The binder covered a helical face of the gammaproteobacterial cell division protein BolA, along with the loop and strand that follow it, a surface mixing hydrophobic, polar and positively charged side chains. The binder was a 117-residue nanobody, numbered here sequentially rather than by an antibody scheme. All structures and binding effects below come from computation, not experiment.

Target sequence: MMHNTKRIDLIRQKLQNALNPTLLEIADESYLHKGHIGAKSGAGHFALTITASQLNNLSKVAAHQLIYSALADMIPTEIHALKIKIQS

Starting nanobody: QWQLVESGGGLVQAGGSLRLSCTASGFEKTVLFMGWYRQTAGNEREWVAFIWSDDRKWYADSVKGRFTISRDNAKNTVYLQMNSLKPEDTAVYYCAASKFDEFDFSWGQGTPVTVSS

A model of the two together, with the target as the first chain:
């Protein structure tokens, strides 16, 4: 199990390698859940904002599929919850 | 909270087949995907197969060509047909689901699969 700063670095690396985004912001939302059961377990809650050319012409479902595919080996152990905002 | 109930696990010889089922209830929002993970003792859970809300199907490289995921929307049930089973497929198989726009994974209790050599 990784510290959340290391998890953010790894998420960034995997998305950069898979999608080569022009915008990639990653927020650790685990702090927002402190005092809740999920935050005490160390489960990773992250929010992404991403722009990448591969996502531009995809349906919302297909775009989520590409992002999840890039992060599949981190789920569920390192990424428990993931909010995704795709900016065109 | 979603309830996910797996069934269909058991003991099978290498080269054999099993069909896992996962029935979902308690859904208040549109499901983004349903799928399967598996876990061996002392290891992390690994992704096996997903079926998305648009019926696209994804498989881990280790199971491509041997496993098939499918869905019966009338029964809110997802199936994993596992063919040509190998001893390395031995694991507890967990059904998982994620809501659209809310990305907390919900998990079933797990169904054990043992593949003997």
């Amino acid at each position: 199990m990784m510290h959340n700063t290391k998890r953010i670095d790894l998420i960034r690396q995997k998305l950069q390698n898979a999608l080569n985004p022009t915008l990639l912001e990653i927020a650790d939302e685990s702090y927002l859940h402190k005092g809740h059961i999920g935050a005490k377990s160390g489960a990773g809650h992250f929010a992404l904002t991403i722009t990448a050319s591969q996502l531009n012409n995809l349906s919302k479902v297909a775009a989520h599929q590409l992002i999840y595919s890039a992060l599949a080996d981190m789920i569920p152990t390192e990424i428990h919850a993931l909010k995704i905002k795709i900016q065109s | 909270q979603w309830q996910l109930v797996e069934s269909g696990g058991g003991l099978v010889q290498a080269g054999g087949s099993l069909r896992l089922s996962c029935t979902a209830s308690g859904f208040e929002k549109t499901v983004l995907f349903m799928g399967w993970y598996r876990q061996t003792a002392g290891n992390e859970r690994e992704w096996v197969a997903f079926i998305w809300s648009d019926d696209r199907k994804w498989y881990a490289d280790s199971v491509k060509g041997r496993f098939t995921i499918s869905r019966d929307n009338a029964k809110n049930t997802v199936y994993l047909q596992m063919n040509s089973l190998k001893p390395e497929d031995t694991a507890v198989y967990y059904c998982a689901a994620s809501k659209f726009d809310e990305f907390d994974f919900s998990w079933g209790q797990g169904t054990p699969v043992t593949v003997s050599s």

Each trial made substitutions in the current lead, the best nanobody up to that point.

## Trial 1: CDR3 positions 101 and 103

D101→E + F103→I ranked higher than the starting design and became the current lead. The longer E101 kept the salt bridge to target K60 and added backbone hydrogen bonds to H64 and I84. F103 had rested on target A81, L82 and K83, whereas I103 sat among Y68, I75, L82 and I84 and bonded to the L82 backbone. Strand pairing and hydrophobic burial probably helped, though neither substitution was tested alone.

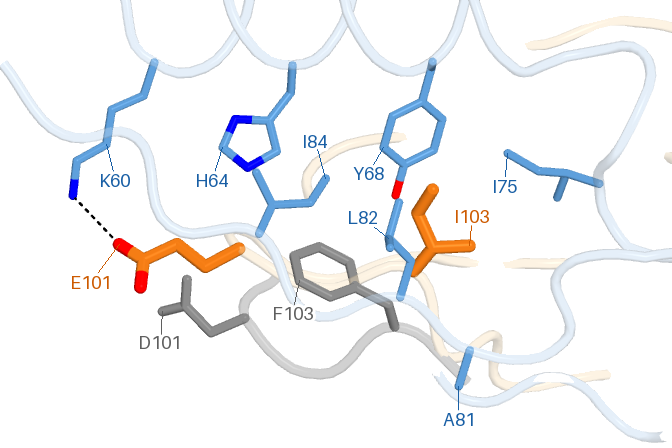
D101→E + F103→I, old side chains gray and new ones orange, with target K60, H64, Y68, I75, L82 and I84 in blue. Throughout, dashed lines are the polar contacts of just the one model drawn; the description keeps to bonds found in a majority of the models.

## Trial 2: Three hydrophobic positions

W58→M + I103→L + F105→Y was computed to be strongly unfavorable. In the current lead, W58 of CDR2 lay against target Q65, Y68 and S69, while I103 and F105 both touched target Y68 and I75. The variant could not be placed reliably. Altered branching or an added hydroxyl may have disturbed this hydrophobic cluster.

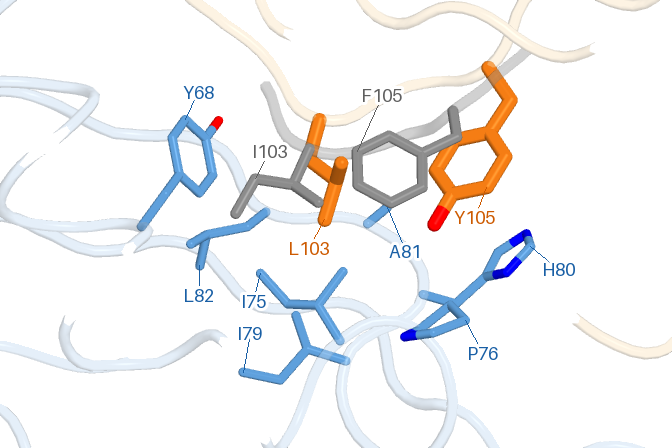
I103→L + F105→Y near target Y68, I75, P76 and L82.

## Trial 3: The CDR2 tryptophans and K99

W52→Q + W58→H + K99→R ranked lower than the current lead. Together the tryptophans had covered target V61, Q65, Y68 and S69, while K99 in CDR3 had no consistent partner. No dependable binding geometry emerged, perhaps because the smaller, more polar replacements covered the helix poorly.

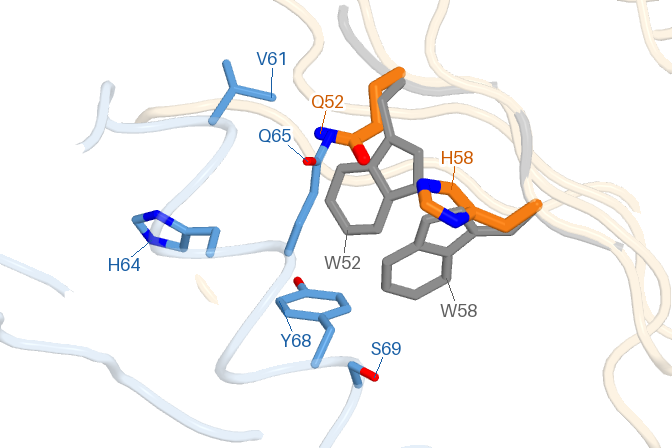
W52→Q + W58→H overlaid on the earlier pose, beside target V61, Q65, Y68 and S69.

## Trial 4: Phenylalanine at 52

The predicted effect of W52→F was strongly negative. W52 had packed against target V61, Q65 and Y68, and the variant's placement was uncertain. Phenylalanine is also aromatic, so this design seemed to depend on the size or shape of the indole ring.

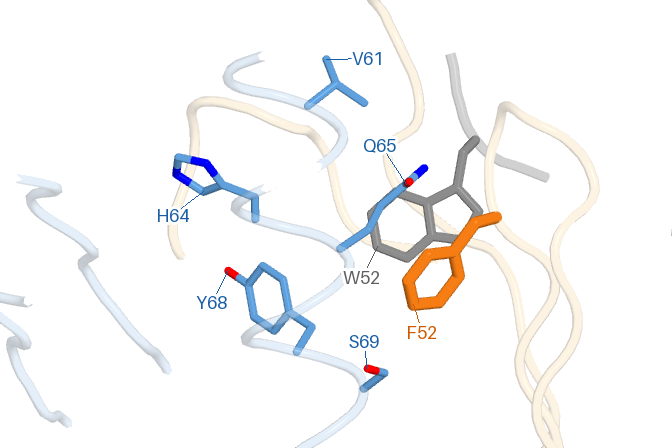
W52→F beside target V61, H64, Q65 and Y68.

## Trial 5: Asparagine at 58

W58→N ranked far lower. It removed a broad ring from target Q65, Y68 and S69, and left no convincing model of the complex. In this background, a small amide presumably could not replace that packing.

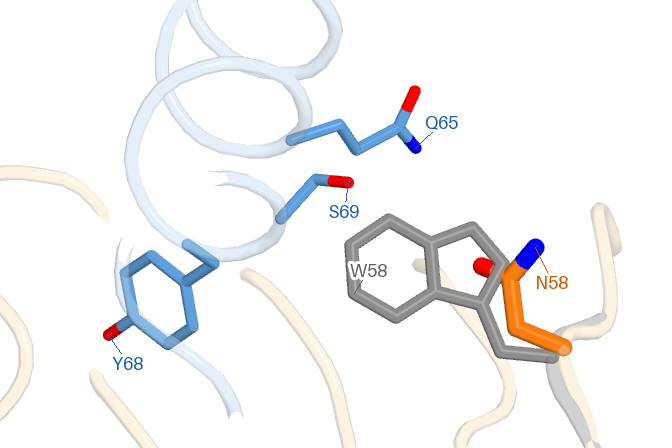
W58→N superimposed on the earlier pose, with target Q65, Y68 and S69.

## Trial 6: Glycine at 104

D104→G was computed to be very unfavorable. D104 in CDR3 had touched only target A81, and the variant had no well-defined pose. That contact hardly explains so large an effect; glycine may have loosened the loop between binder I103 and F105.

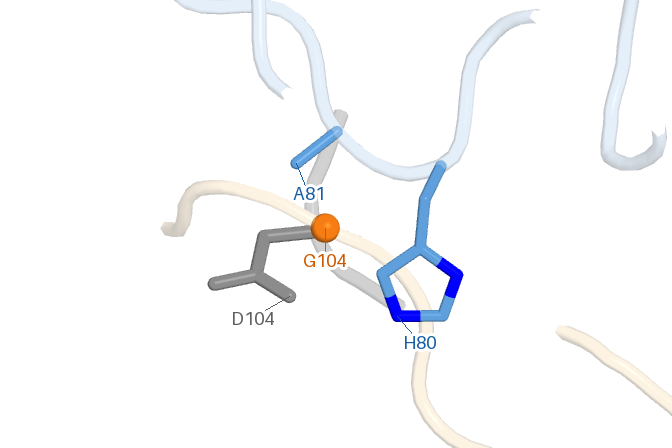
D104→G next to target H80 and A81.

## Trial 7: An aromatic residue in each CDR

F33→V + W52→F + F100→L ranked far higher and became the current lead. V33 still touched target Y68, and F52 retained V61, Q65 and Y68. L100 kept the packing of F100 on target K60 and V61, adding H64 and a backbone hydrogen bond to Y68.

Elsewhere, binder W47 and F50 gained packing on target A72, and binder Y37 bonded to its backbone. Binder L32 lost target V61 and H64, and binder W58 left Y68. Smaller side chains may have let the nanobody settle differently against the helix. W52→F had been unfavorable alone, so its effect apparently depended on its companions or was outweighed by them.

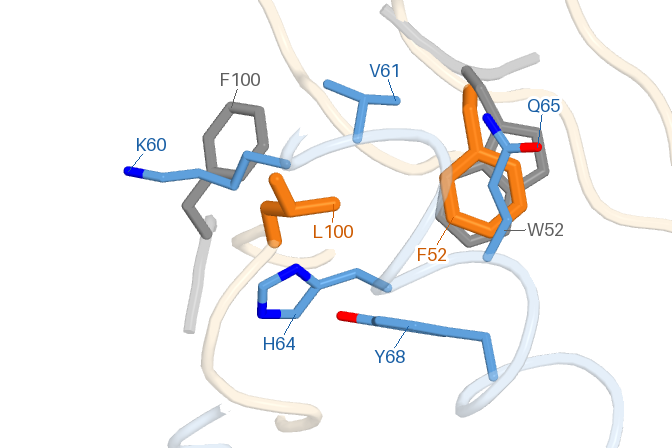
F100→L + W52→F with target K60, V61, H64, Q65 and Y68.

## Trial 8: Alanines at 50 and 101

F50→A + E101→A had a strongly negative predicted effect. F50 in CDR2 had covered target Y68 and A72, while E101 lay along target K60 and H64 and paired with the lysine's charge. The new contacts could not be assigned, but alanine offers neither a ring nor a charge, and either loss could have mattered.

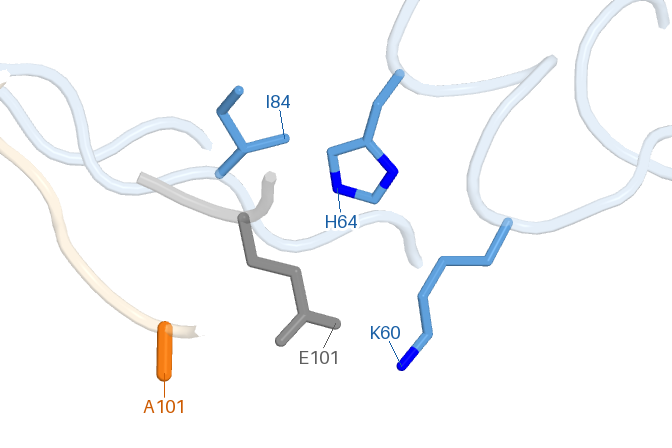
E101→A overlaid on the earlier pose, near target K60, H64 and I84.

## Trial 9: Isoleucine at 50

With F50→I, the design ranked far lower. The phenylalanine had contacted target Y68 and A72, and no trustworthy pose was found without it. Hydrophobicity alone seemed insufficient, suggesting that a flat ring suited this spot better than a branched chain.

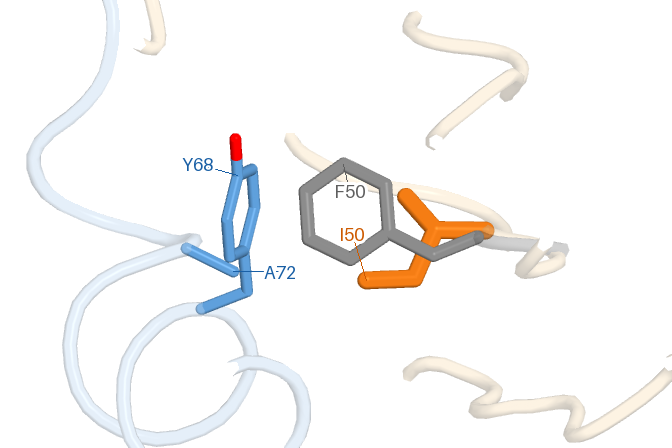
F50→I laid onto the earlier pose, with target Y68 and A72.

## Trial 10: Three leucines

D54→L + I103→L + F105→L was computed to be highly unfavorable. D54 in CDR2 had touched target V61 and hydrogen-bonded to Q65, while I103 and F105 covered the patch around target Y68 and I75. The variant's orientation was unresolved. As in trial 2, reshaping this CDR3 pair may have spoiled its fit, although the CDR2 substitution could also have contributed.

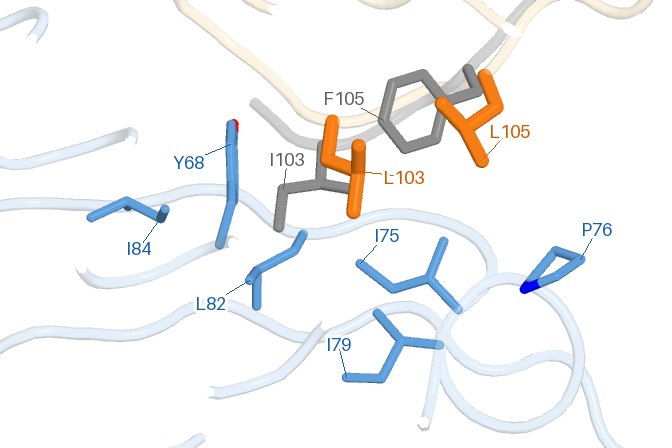
I103→L + F105→L among target Y68, I75, L82 and I84.

## Trial 11: Charge at 33 and 102

The predicted effect of V33→R + E102→Y was large and negative. V33 in CDR1 had touched target Y68, and E102 in CDR3 had rested on target K83. Without a reliable model of the variant, the reasons are tentative: arginine may have crowded a hydrophobic site, and tyrosine removed a negative charge beside a lysine.

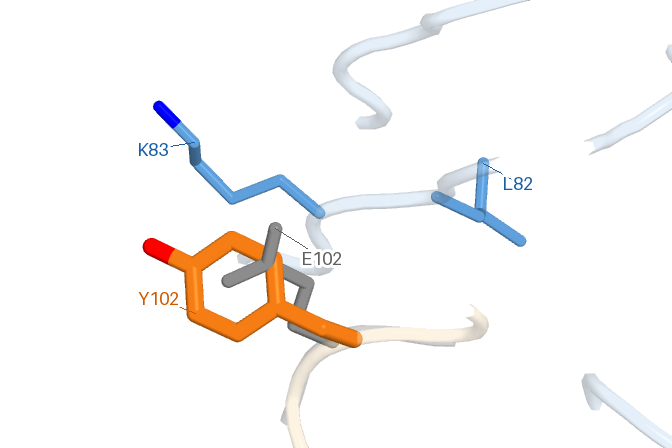
E102→Y beside target L82 and K83.

## Trial 12: Phenylalanine at 100

L100→F, a return to the starting residue, ranked far lower. F100 still met target K60 and V61 but lacked leucine's H64 contact and backbone hydrogen bond to Y68. Binder E101 also lost its packing on H64, while binder L32 gained target V61, H64 and Y68. This reversal isolated leucine as important to the trial 7 design, probably because it fitted the helix more closely.

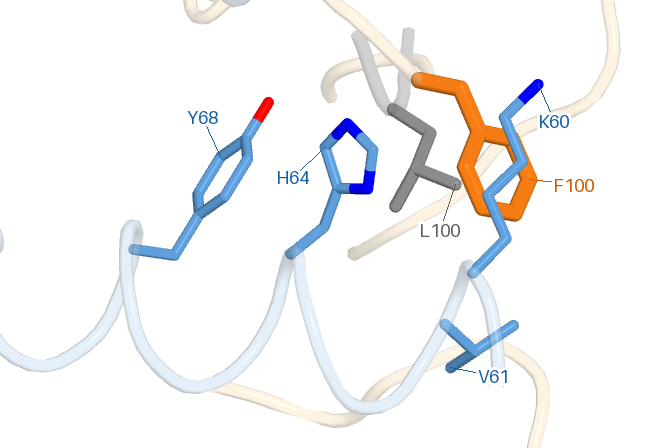
L100→F against target K60, V61, H64 and Y68.

## Trial 13: Position 58 revisited

W58→N was computed to be favorable and was carried forward in the current lead. W58 had packed on target Q65, L66 and S69 and hydrogen-bonded to Q65; N58 kept only the Q65 interactions. Binder R56 gained target A62, and the backbone of binder K57 bonded to Q65, while binder D54 lost its bond to that glutamine.

The same substitution had ranked far lower in trial 5. By now W58 no longer touched target Y68, which may have made its ring dispensable.

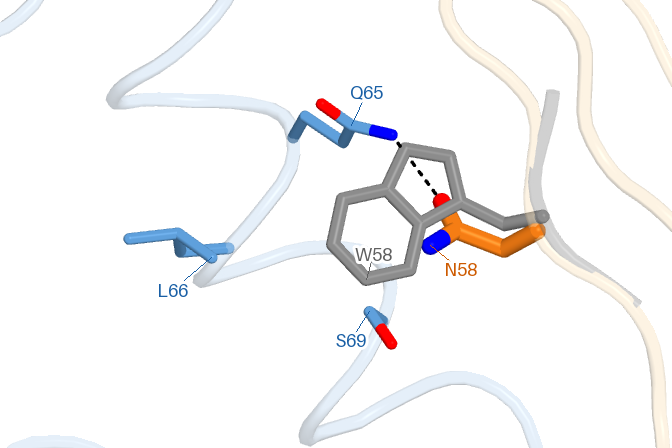
W58→N alongside target Q65, L66 and S69.

## Trial 14: Lysine at 56, proline at 103

R56→K + I103→P ranked lower, and the nanobody adopted a different pose. R56 had lain on target A62 and Q65, whereas K56 bonded to S69 and touched A72. P103 only grazed target A81, giving up isoleucine's hydrophobic contacts and backbone bond to L82. Proline lacks an amide hydrogen, which probably hindered strand pairing.

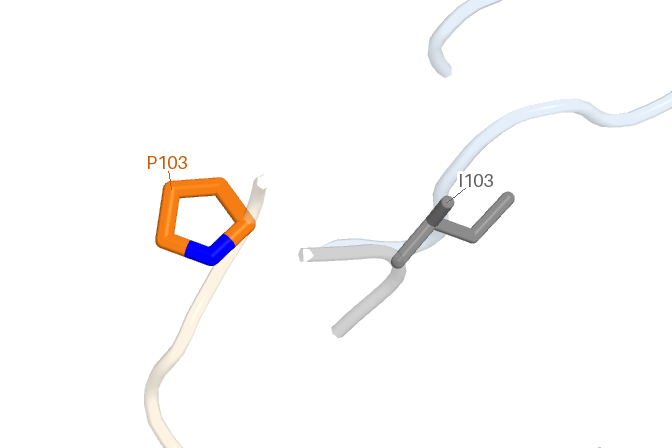
I103→P with the old binder laid onto the new pose and no target residue near enough to draw.

## Trial 15: Positions 54, 56 and 101

D54→L + R56→H + E101→Y had a strongly negative predicted effect. In a shifted pose, L54 traded target V61 for A62 and Q65, and H56 merely brushed Q65 and S69. Y101 still packed on target K60 and H64 but lost the salt bridge and the backbone bond to I84, a likely cost. Binder Y37 also lost its bond to target A72, and binder F50 and F52 left Y68 and V61, respectively.

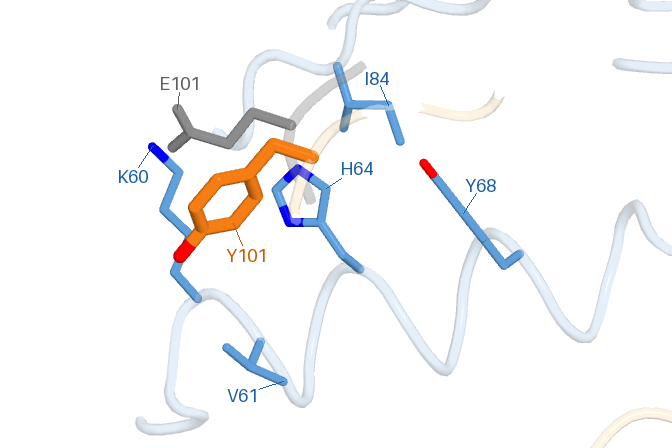
E101→Y near target K60, H64 and I84.

## Trial 16: Positions 54, 98 and 104

D54→R + S98→M + D104→N ranked far lower, with the binder placed differently. R54 and N104 had no lasting contacts, whereas the aspartates had touched target V61 and A81. In CDR3, M98 packed on target Y68 in place of serine's hydrogen bond. The extra bulk at 54 or 98 may have displaced the nanobody.

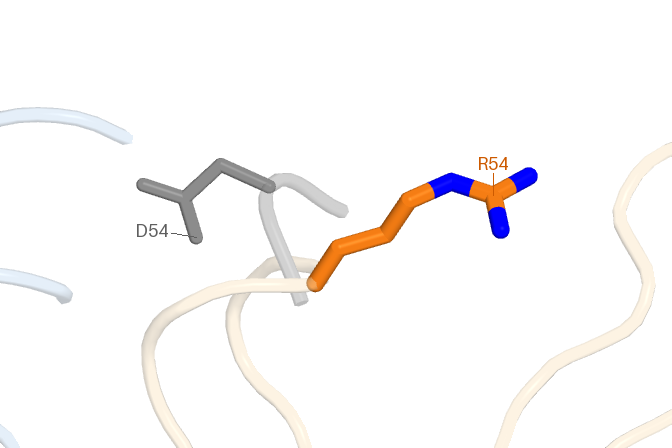
D54→R with the old binder superimposed on the new pose and no target residue within drawing range.

## Trial 17: Leucine at 54, alanine at 98

D54→L + S98→A was computed to be very unfavorable. L54 kept target V61 and added A62, but A98, lacking a hydroxyl, lost the hydrogen bond to Y68. Binder L32 gained target V61, H64 and Y68, while binder Y37, F50 and F52 lost the same contacts as in trial 15. Both trials included D54→L, making it a suspect, though it was never tested alone.

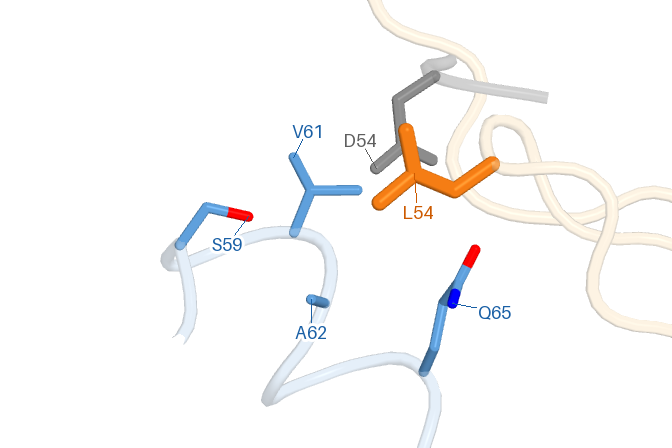
D54→L beside target S59, V61, A62 and Q65.

## Trial 18: Glycine at 58, aspartate at 101

N58→G + E101→D ranked far lower. G58 lost asparagine's interactions with target Q65. D101 retained target H64 and the backbone bond to I84 but no longer engaged K60, suggesting that reach mattered as well as charge in this pose. Binder Y37 lost its bond to target A72, and binder F105 its packing on Y68.

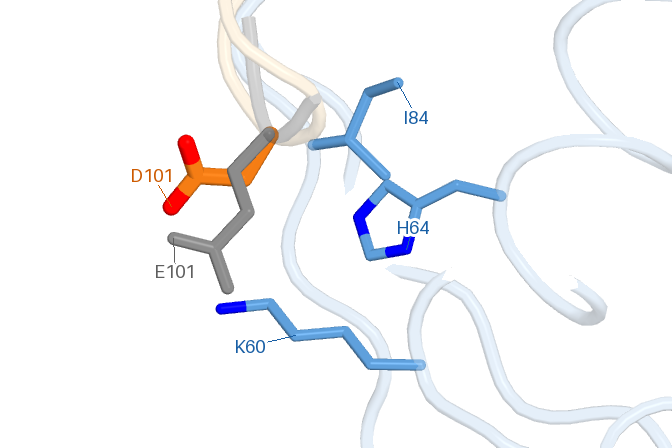
E101→D with target K60, H64 and I84.

## The resulting design

The best design came from trial 13 and ranked far higher than the start, with a confidently predicted interface. It carried F33→V + W52→F + W58→N + F100→L + D101→E + F103→I.

Final nanobody: QWQLVESGGGLVQAGGSLRLSCTASGFEKTVLVMGWYRQTAGNEREWVAFIFSDDRKNYADSVKGRFTISRDNAKNTVYLQMNSLKPEDTAVYYCAASKLEEIDFSWGQGTPVTVSS

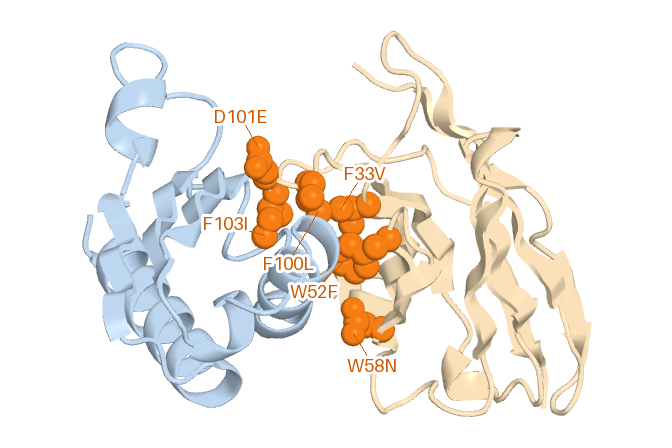
The final complex, with BolA pale blue, the nanobody pale orange and side chains that differ from the start as orange spheres.

The predictions favored a binder that surrounded target Y68 and paired CDR3 with the strand at L82 and I84. In CDR3, that meant leucine rather than phenylalanine at 100, glutamate at 101 to reach target K60, and isoleucine at 103 with phenylalanine at 105 on the hydrophobic patch. The small hydroxyl side chain of binder S98 bonded to target Y68.

Along the helix, the favored binder had a compact hydrophobic residue at 33, aromatic rings at 50 and 52, and an amide at 58 facing target Q65. Asparagine there was favorable only after the substitutions at 33, 52 and 100. Framework Y37 and W47 supported the interface at target A72.

The predictions argued against isoleucine at binder position 50 and glycine at 104. On the less direct evidence of combined substitutions, they also disfavored arginine at 33, leucine or proline at 103, and replacing D54, S98 or E101.